# Reading a nanobody interface on a bacterial DUF3842 protein

The target was a bacterial protein of the DUF3842 family, possibly a single domain of it.

Target sequence: MKKIVIIDGQGGRLGKLLVEETRARMPQAHILVIGTNGVATSTMQKAGADQAATGENPVVRGVQDADAVLGPMGIVVSDAILGEVTPVMAQAVGSCRARKFLVPMNSCGVWVAGTQEMGLAGYVKLVVEEAARYLEEEDA

The binder was a nanobody of 115 residues, numbered sequentially along its chain rather than by an antibody scheme.

Starting sequence: QVQLVESGGALVQPGGSLRLSCAASGFTGSIKWARWYRQAPGKEREWVAGMSYKYGTISYEDSVKGRFTISRDDARNTVYLQMNSLKPEDTAVYYCNVFPDGMYWGQGTQVTVSS

A model of the two together, with the target as the first chain:
């Protein structure tokens, strides 16, 4: 059974959409959600996650055995999301063995070349589809 | 309030078949996804099969592929697990896990495969 870690901040809106799409595309997945704050955690948990936790140490611990990590690009950028992503969180996510499937952002001092405007739902669908294909190929 | 009624667990001989049902009620709309889990004595609960409505995606744990089939009846808000070619190692309490307007677990139904 594959473990997918979804990390989000603020109100957890992106994370909620990722949980819903992941559950729809990969019914077999075990979904751990980790909010940078309690509101984000609660939002993602209610969307159908198997486990939920909040804060820095759960990010550090939770990504160590993940098969994939999903979230906004800010989860690998120190001090992103109005400072909710600590340097420790960003380092743990960036250095973990799991492949990261990230929704791009052109804010918080980051601009990403070559992205197409898809709207939030479009990026969510693409990120989850790429994660699913990756995990299916890994099993082959 | 959401209610889940599981049924179909029984004692069967090896090679036999059973059909488990999980009827969900007390919500508006339809089930968005459903999963079956099982737990043998002294073991952790393990995922067996899952399906999603949005894309029609169905997946099975390797040891049950080709023997078990997950399905549903949207008119009755019921999820099924058809279990064929049953083996002694399939002996467990089977749980449904469904998401209509939140995530809910059934109470479990006992399946025993024994000579």

The site included a helical stretch of the target bearing Glu21, Arg23, Ala24 and Arg25, the following loop with Pro27 and Gln28, and a second patch from Lys46 to Asp50. All structures here were computed, so every effect on binding is a prediction rather than a measurement. Each mutant was built from, and compared with, the best design so far, called the incumbent.

## 1. Trp33 to Lys, Arg35 to Met, Tyr55 to Ala

With these substitutions in CDR1 and CDR2, predicted affinity fell sharply. The binder's Trp33 had rested against target Arg23, its Arg35 had formed a salt bridge with target Asp50, and its Tyr55 had hydrogen-bonded to target Glu21 while covering Ala24. The mutant could not be placed reliably, and the loss could not be assigned to any one change.

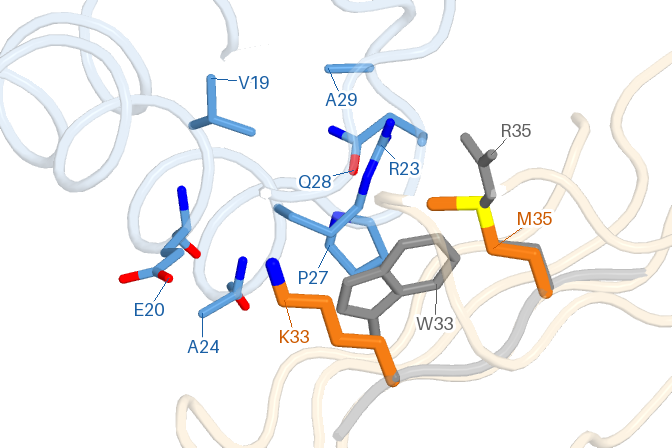
Arg35 to Met and Trp33 to Lys are overlaid on the incumbent's pose near target Arg23, Pro27 and Gln28, with old side chains gray, new ones orange and target residues blue. In every panel, a dashed line is a polar contact in that particular model; the text goes by what most predictions agree on, which may be fewer bonds.

## 2. Phe99 to Met

This CDR3 mutant ranked far lower than the incumbent. The phenylalanine ring had lain against target Ala47 and Gly48. Methionine is also hydrophobic, but it is flexible and lacks a flat face, which may explain why no dependable binding geometry emerged.

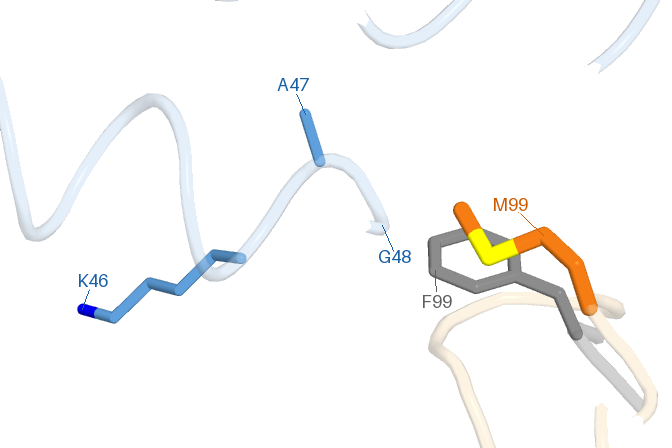
Phe99 to Met is shown beside target Lys46, Ala47 and Gly48.

## 3. Arg35 to Lys

The lysine mutant was predicted to bind much more weakly, and its placement was uncertain. Arg35 had paired with target Asp50 despite lying near the like charge of target Arg23. Since lysine kept the positive charge, the position probably also needed arginine's reach or its broad, hydrogen-bonding guanidinium group.

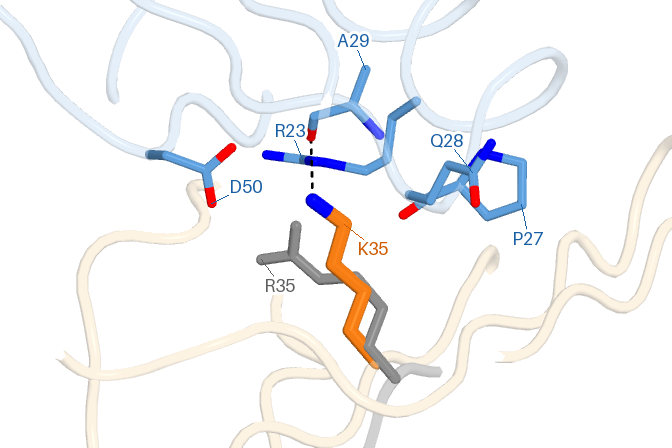
Arg35 to Lys is shown with target Arg23, Ala29 and Asp50.

## 4. Trp33 to Asp, Arg35 to Glu, Phe99 to Gln

This combination scored far below the incumbent. Acids might seem suitable near target Arg23, but Glu35 put a negative charge where the partner of target Asp50 had been. The aromatic rings that had met target Arg23, Ala47 and Gly48 were also gone. Without a trustworthy model of the complex, these effects could not be separated.

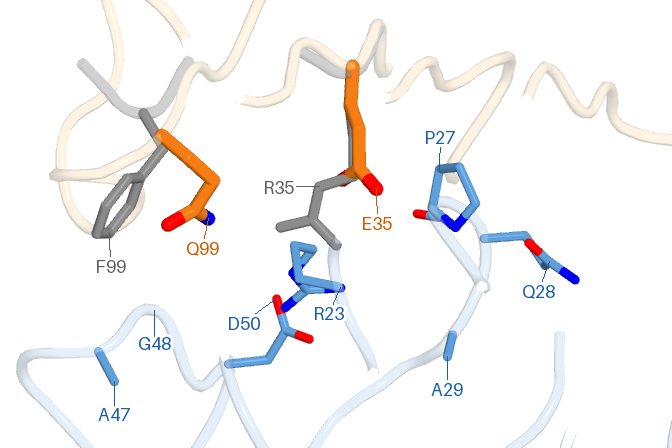
Arg35 to Glu and Phe99 to Gln are overlaid on the incumbent's pose near target Arg23, Gly48 and Asp50.

## 5. Phe99 to Lys

Predicted affinity fell steeply with lysine here, and the binder found no convincing position. A long, charged side chain was plausibly a poor replacement for a ring lying over target Ala47 and Gly48, especially with the positive target Lys46 nearby.

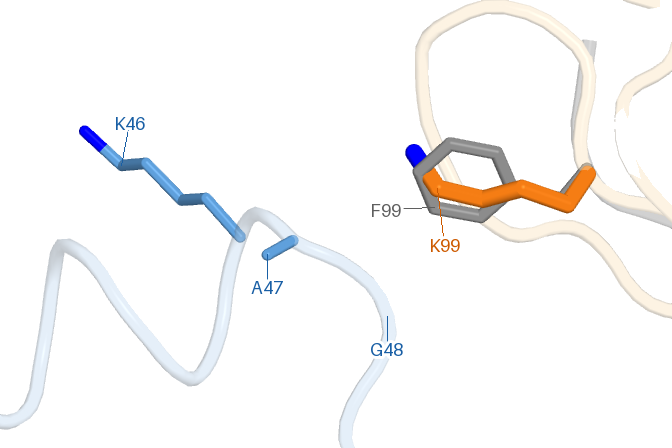
Phe99 to Lys is overlaid on the incumbent's pose beside target Lys46, Ala47 and Gly48.

## 6. Arg35 to Val, Lys54 to Ile, Tyr55 to Gln

The triple mutant ranked much worse. It removed the binder charges behind the salt bridges from Arg35 to target Asp50 and from Lys54 to target Glu21, along with the ring of Tyr55. Losing that charge pairing was a likely cause, although the complex was too uncertain to confirm it.

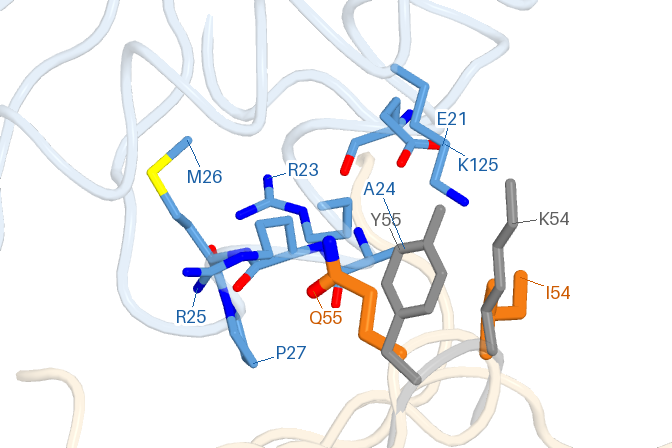
Tyr55 to Gln and Lys54 to Ile are overlaid on the incumbent's pose near target Glu21, Ala24 and Arg25.

## 7. Tyr55 to Gly

On its own, this substitution ranked far lower and left the binding geometry unresolved. Glycine could neither reach target Glu21 with a side-chain hydrogen bond nor cover Ala24. It may also have loosened CDR2.

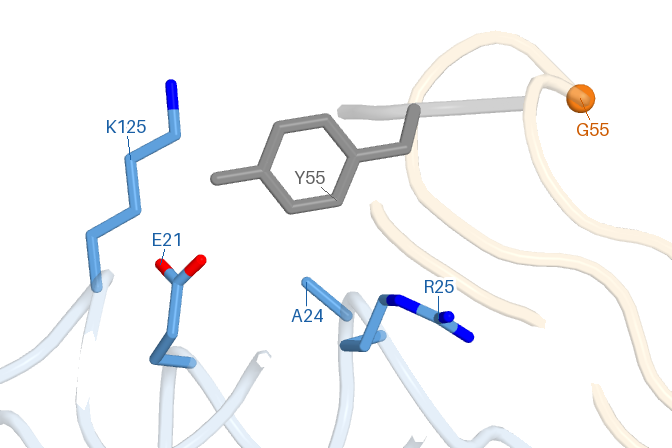
Tyr55 to Gly is overlaid on the incumbent's pose near target Glu21, Ala24 and Arg25.

## 8. Ser52 to Thr, Tyr53 to Arg

This CDR2 pair was predicted to bind far more weakly. Ser52 had sat against target Ala24 and hydrogen-bonded to its backbone, whereas Tyr53 had made no lasting contact. Threonine's extra methyl group might have crowded that close approach, but the mutant gave no reliable structure and neither change was isolated.

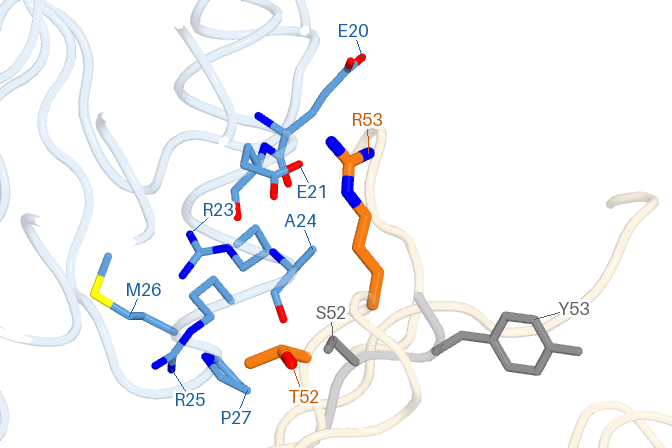
Ser52 to Thr and Tyr53 to Arg are overlaid on the incumbent's pose near target Arg23, Ala24 and Pro27.

## 9. Tyr55 to Phe

The phenylalanine mutant scored far below the incumbent and could not be positioned with confidence. It kept the ring and removed only the hydroxyl, which suggested that the hydrogen bond to target Glu21 was an important part of tyrosine's contribution.

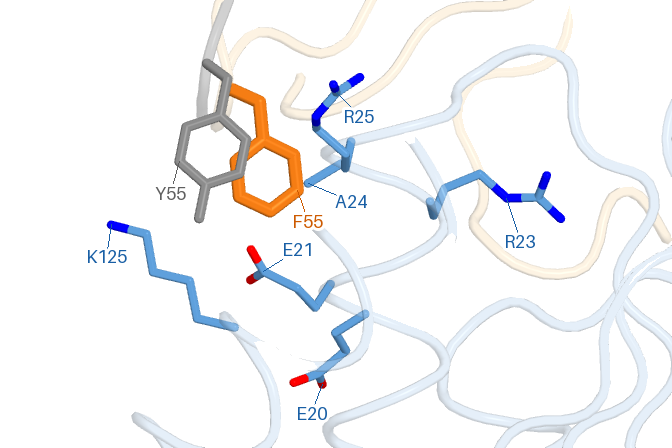
Tyr55 to Phe is overlaid on the incumbent's pose near target Glu21, Ala24 and Arg25.

## 10. Tyr53 to Arg, Thr57 to Lys, Pro100 to Val

With these substitutions, predicted affinity rose. In CDR2, Thr57 had touched target Pro27, and the longer Lys57 lay against both Pro27 and Arg25. Its hydrocarbon stem may have added enough packing to offset the like charge of Arg25. The binder's Ser59 also gained a hydrogen bond to target Gln28.

Binder positions 53 and 100 made no persistent contact before or after, though indirect effects could not be excluded. All three substitutions were carried forward in the new incumbent.

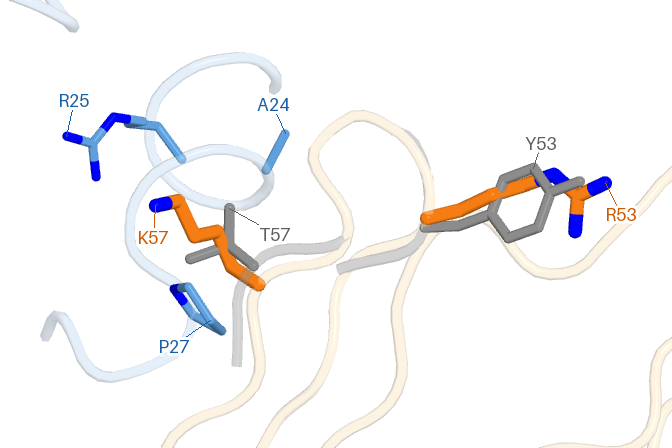
Thr57 to Lys and Tyr53 to Arg are shown with target Ala24, Arg25 and Pro27.

## 11. Ser52 to Gln, Lys54 to His, Lys57 to Trp

This CDR2 mutant ranked far worse, with no credible placement on the target. Glutamine added bulk where Ser52 had met the backbone of target Ala24. Mostly neutral histidine replaced the lysine paired with target Glu21, and tryptophan put a large ring where Lys57 had met target Arg25 and Pro27. Any of these could have contributed.

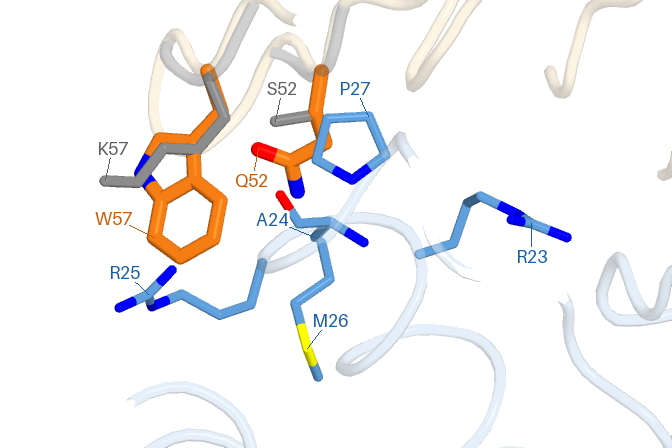
Lys57 to Trp and Ser52 to Gln are overlaid on the incumbent's pose near target Ala24, Arg25 and Pro27.

## 12. Met51 to Leu, Tyr55 to His

Predicted affinity fell a long way for this pair. Met51 had only grazed target Pro27, while Tyr55 had hydrogen-bonded to target Glu21 and lain against Glu21, Ala24 and Arg25. The tyrosine was therefore the likelier loss, though the poorly defined complex could not settle the question.

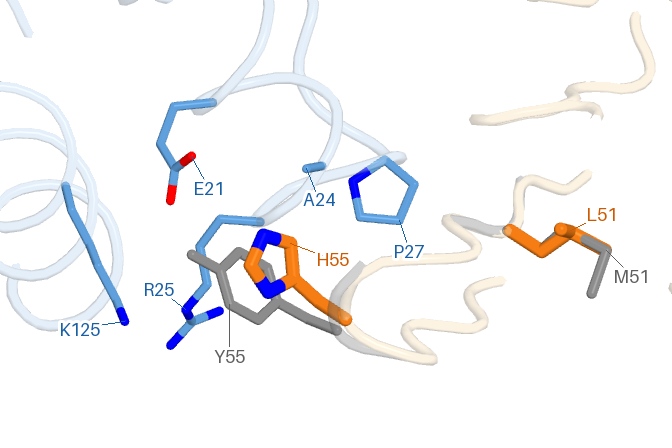
Tyr55 to His and Met51 to Leu are overlaid on the incumbent's pose near target Glu21, Arg25 and Pro27.

## 13. Gly50 to Val, Ser59 to Tyr

This CDR2 double mutant was predicted to bind more tightly. Gly50 had scarcely reached target Pro27, but valine nestled against both Pro27 and Gln28. Tyr59 gave up serine's hydrogen bond to Gln28 and made close contact with the same pair, while the binder's Ser52 now touched Pro27 too.

Proline's nonpolar ring suits aliphatic and aromatic neighbors, so fuller burial of this target loop probably outweighed the lost bond. The two substitutions were kept together, their separate shares unknown.

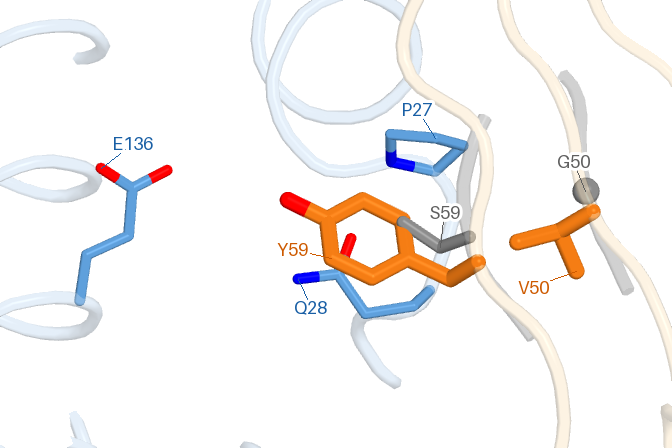
Ser59 to Tyr and Gly50 to Val are shown with target Pro27 and Gln28.

## 14. Ser52 to Thr

Tested alone, this substitution ranked lower than the incumbent. Threonine still touched target Ala24 and Pro27 but lost the hydrogen bond to the Ala24 backbone. The binder's Arg35 also lost hydrogen bonds that it had made in the incumbent to the backbone of target Pro27 and Ala29, and its Lys57 lost its packing against target Arg25. The added methyl group apparently disturbed the fit well beyond its own position, and serine stayed.

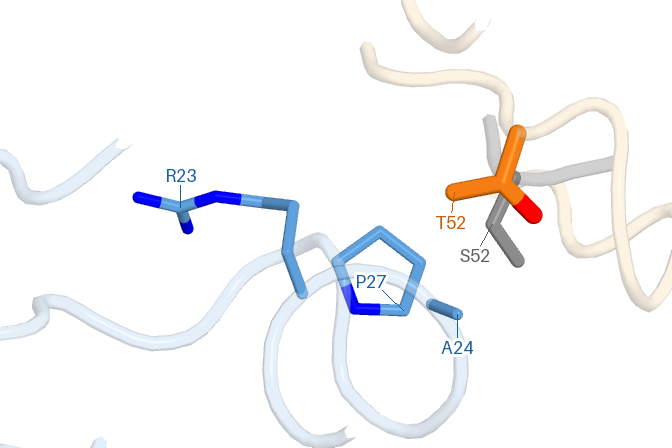
Ser52 to Thr is shown with target Arg23, Ala24 and Pro27.

## 15. Phe99 to Gly

The glycine mutant scored above the incumbent and replaced it. Position 99 no longer touched target Ala47 and Gly48, and Arg35 lost its bonds to the backbone of target Pro27 and Ala29. In exchange, the binder's framework Tyr37 hydrogen-bonded to target Asp50, and its CDR3 residue Met103 formed a backbone-to-backbone hydrogen bond with target Lys46.

Removing the side chain may have let CDR3 settle closer to the target. Methionine and lysine, tried in an earlier background, would have lost the ring without freeing that space.

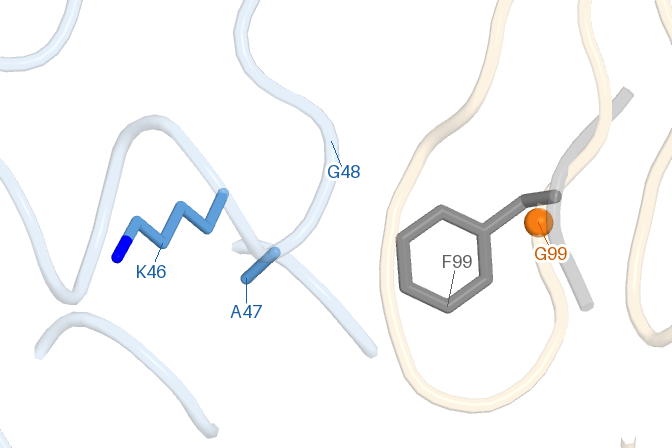
Phe99 to Gly is shown beside target Lys46, Ala47 and Gly48.

## 16. Tyr55 to His

As a single substitution, histidine was predicted to bind much more weakly and was not kept. It preserved the hydrogen bond to target Glu21 and the contacts with Ala24 and Arg25, but no longer lay snugly against Glu21. The binder's Lys54 also lost its packing against target Ala24, as did Lys57 against target Arg25. Taken with the phenylalanine result, this suggested that the position needed both tyrosine's hydroxyl and its larger ring.

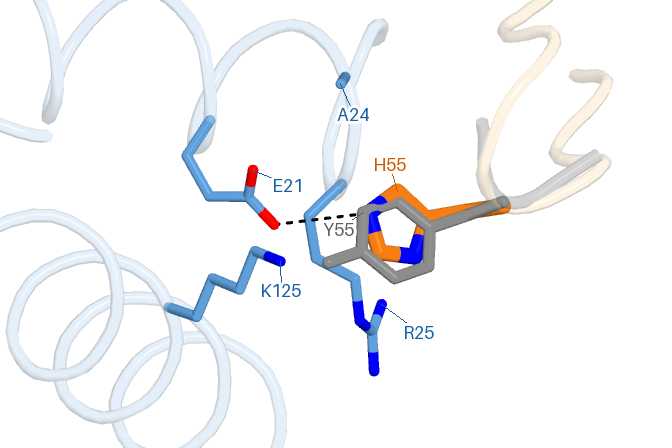
Tyr55 to His is shown with target Glu21, Ala24 and Arg25.

## What the predictions favored

The best design was mutant 15, which ranked far higher than the start and had a confidently modeled interface. It carried Gly50 to Val, Tyr53 to Arg, Thr57 to Lys, Ser59 to Tyr, Phe99 to Gly and Pro100 to Val.

Final sequence: QVQLVESGGALVQPGGSLRLSCAASGFTGSIKWARWYRQAPGKEREWVAVMSRKYGKIYYEDSVKGRFTISRDDARNTVYLQMNSLKPEDTAVYYCNVGVDGMYWGQGTQVTVSS

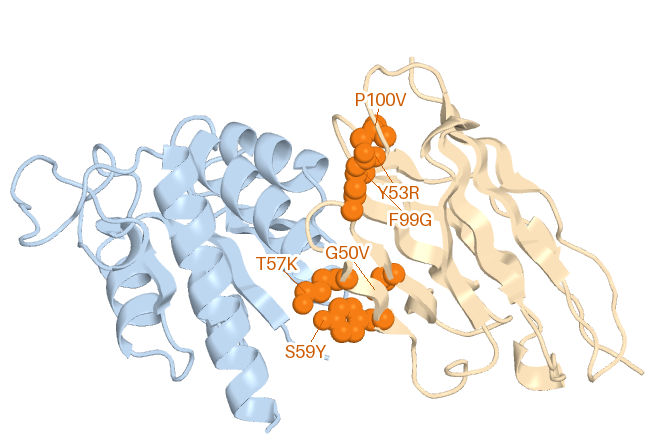
The whole final complex is shown with the target pale blue, the binder pale orange and side chains that differ from the start as orange spheres.

Along the target's helix, the predictions favored tyrosine at binder position 55, bonding to Glu21 and covering Ala24 and Arg25, and a small serine at 52 to meet the Ala24 backbone. Arginine at 35 was the preferred partner for target Asp50, joined by Tyr37. The binder's Lys54 paired with target Glu21 and its Trp33 covered target Arg23 and Gly48, although neither was tested alone.

Around target Pro27 and Gln28, the favored designs offered broad packing from binder Val50, Lys57 and Tyr59, with the unchanged framework Trp47 against target Met1 and Gln28. Near target Lys46 to Gly48, they favored glycine at binder position 99, apparently making room for a backbone contact from Met103.

The predictions argued against long, flexible side chains at 99, added bulk at 52, and even conservative replacements of Arg35 or Tyr55.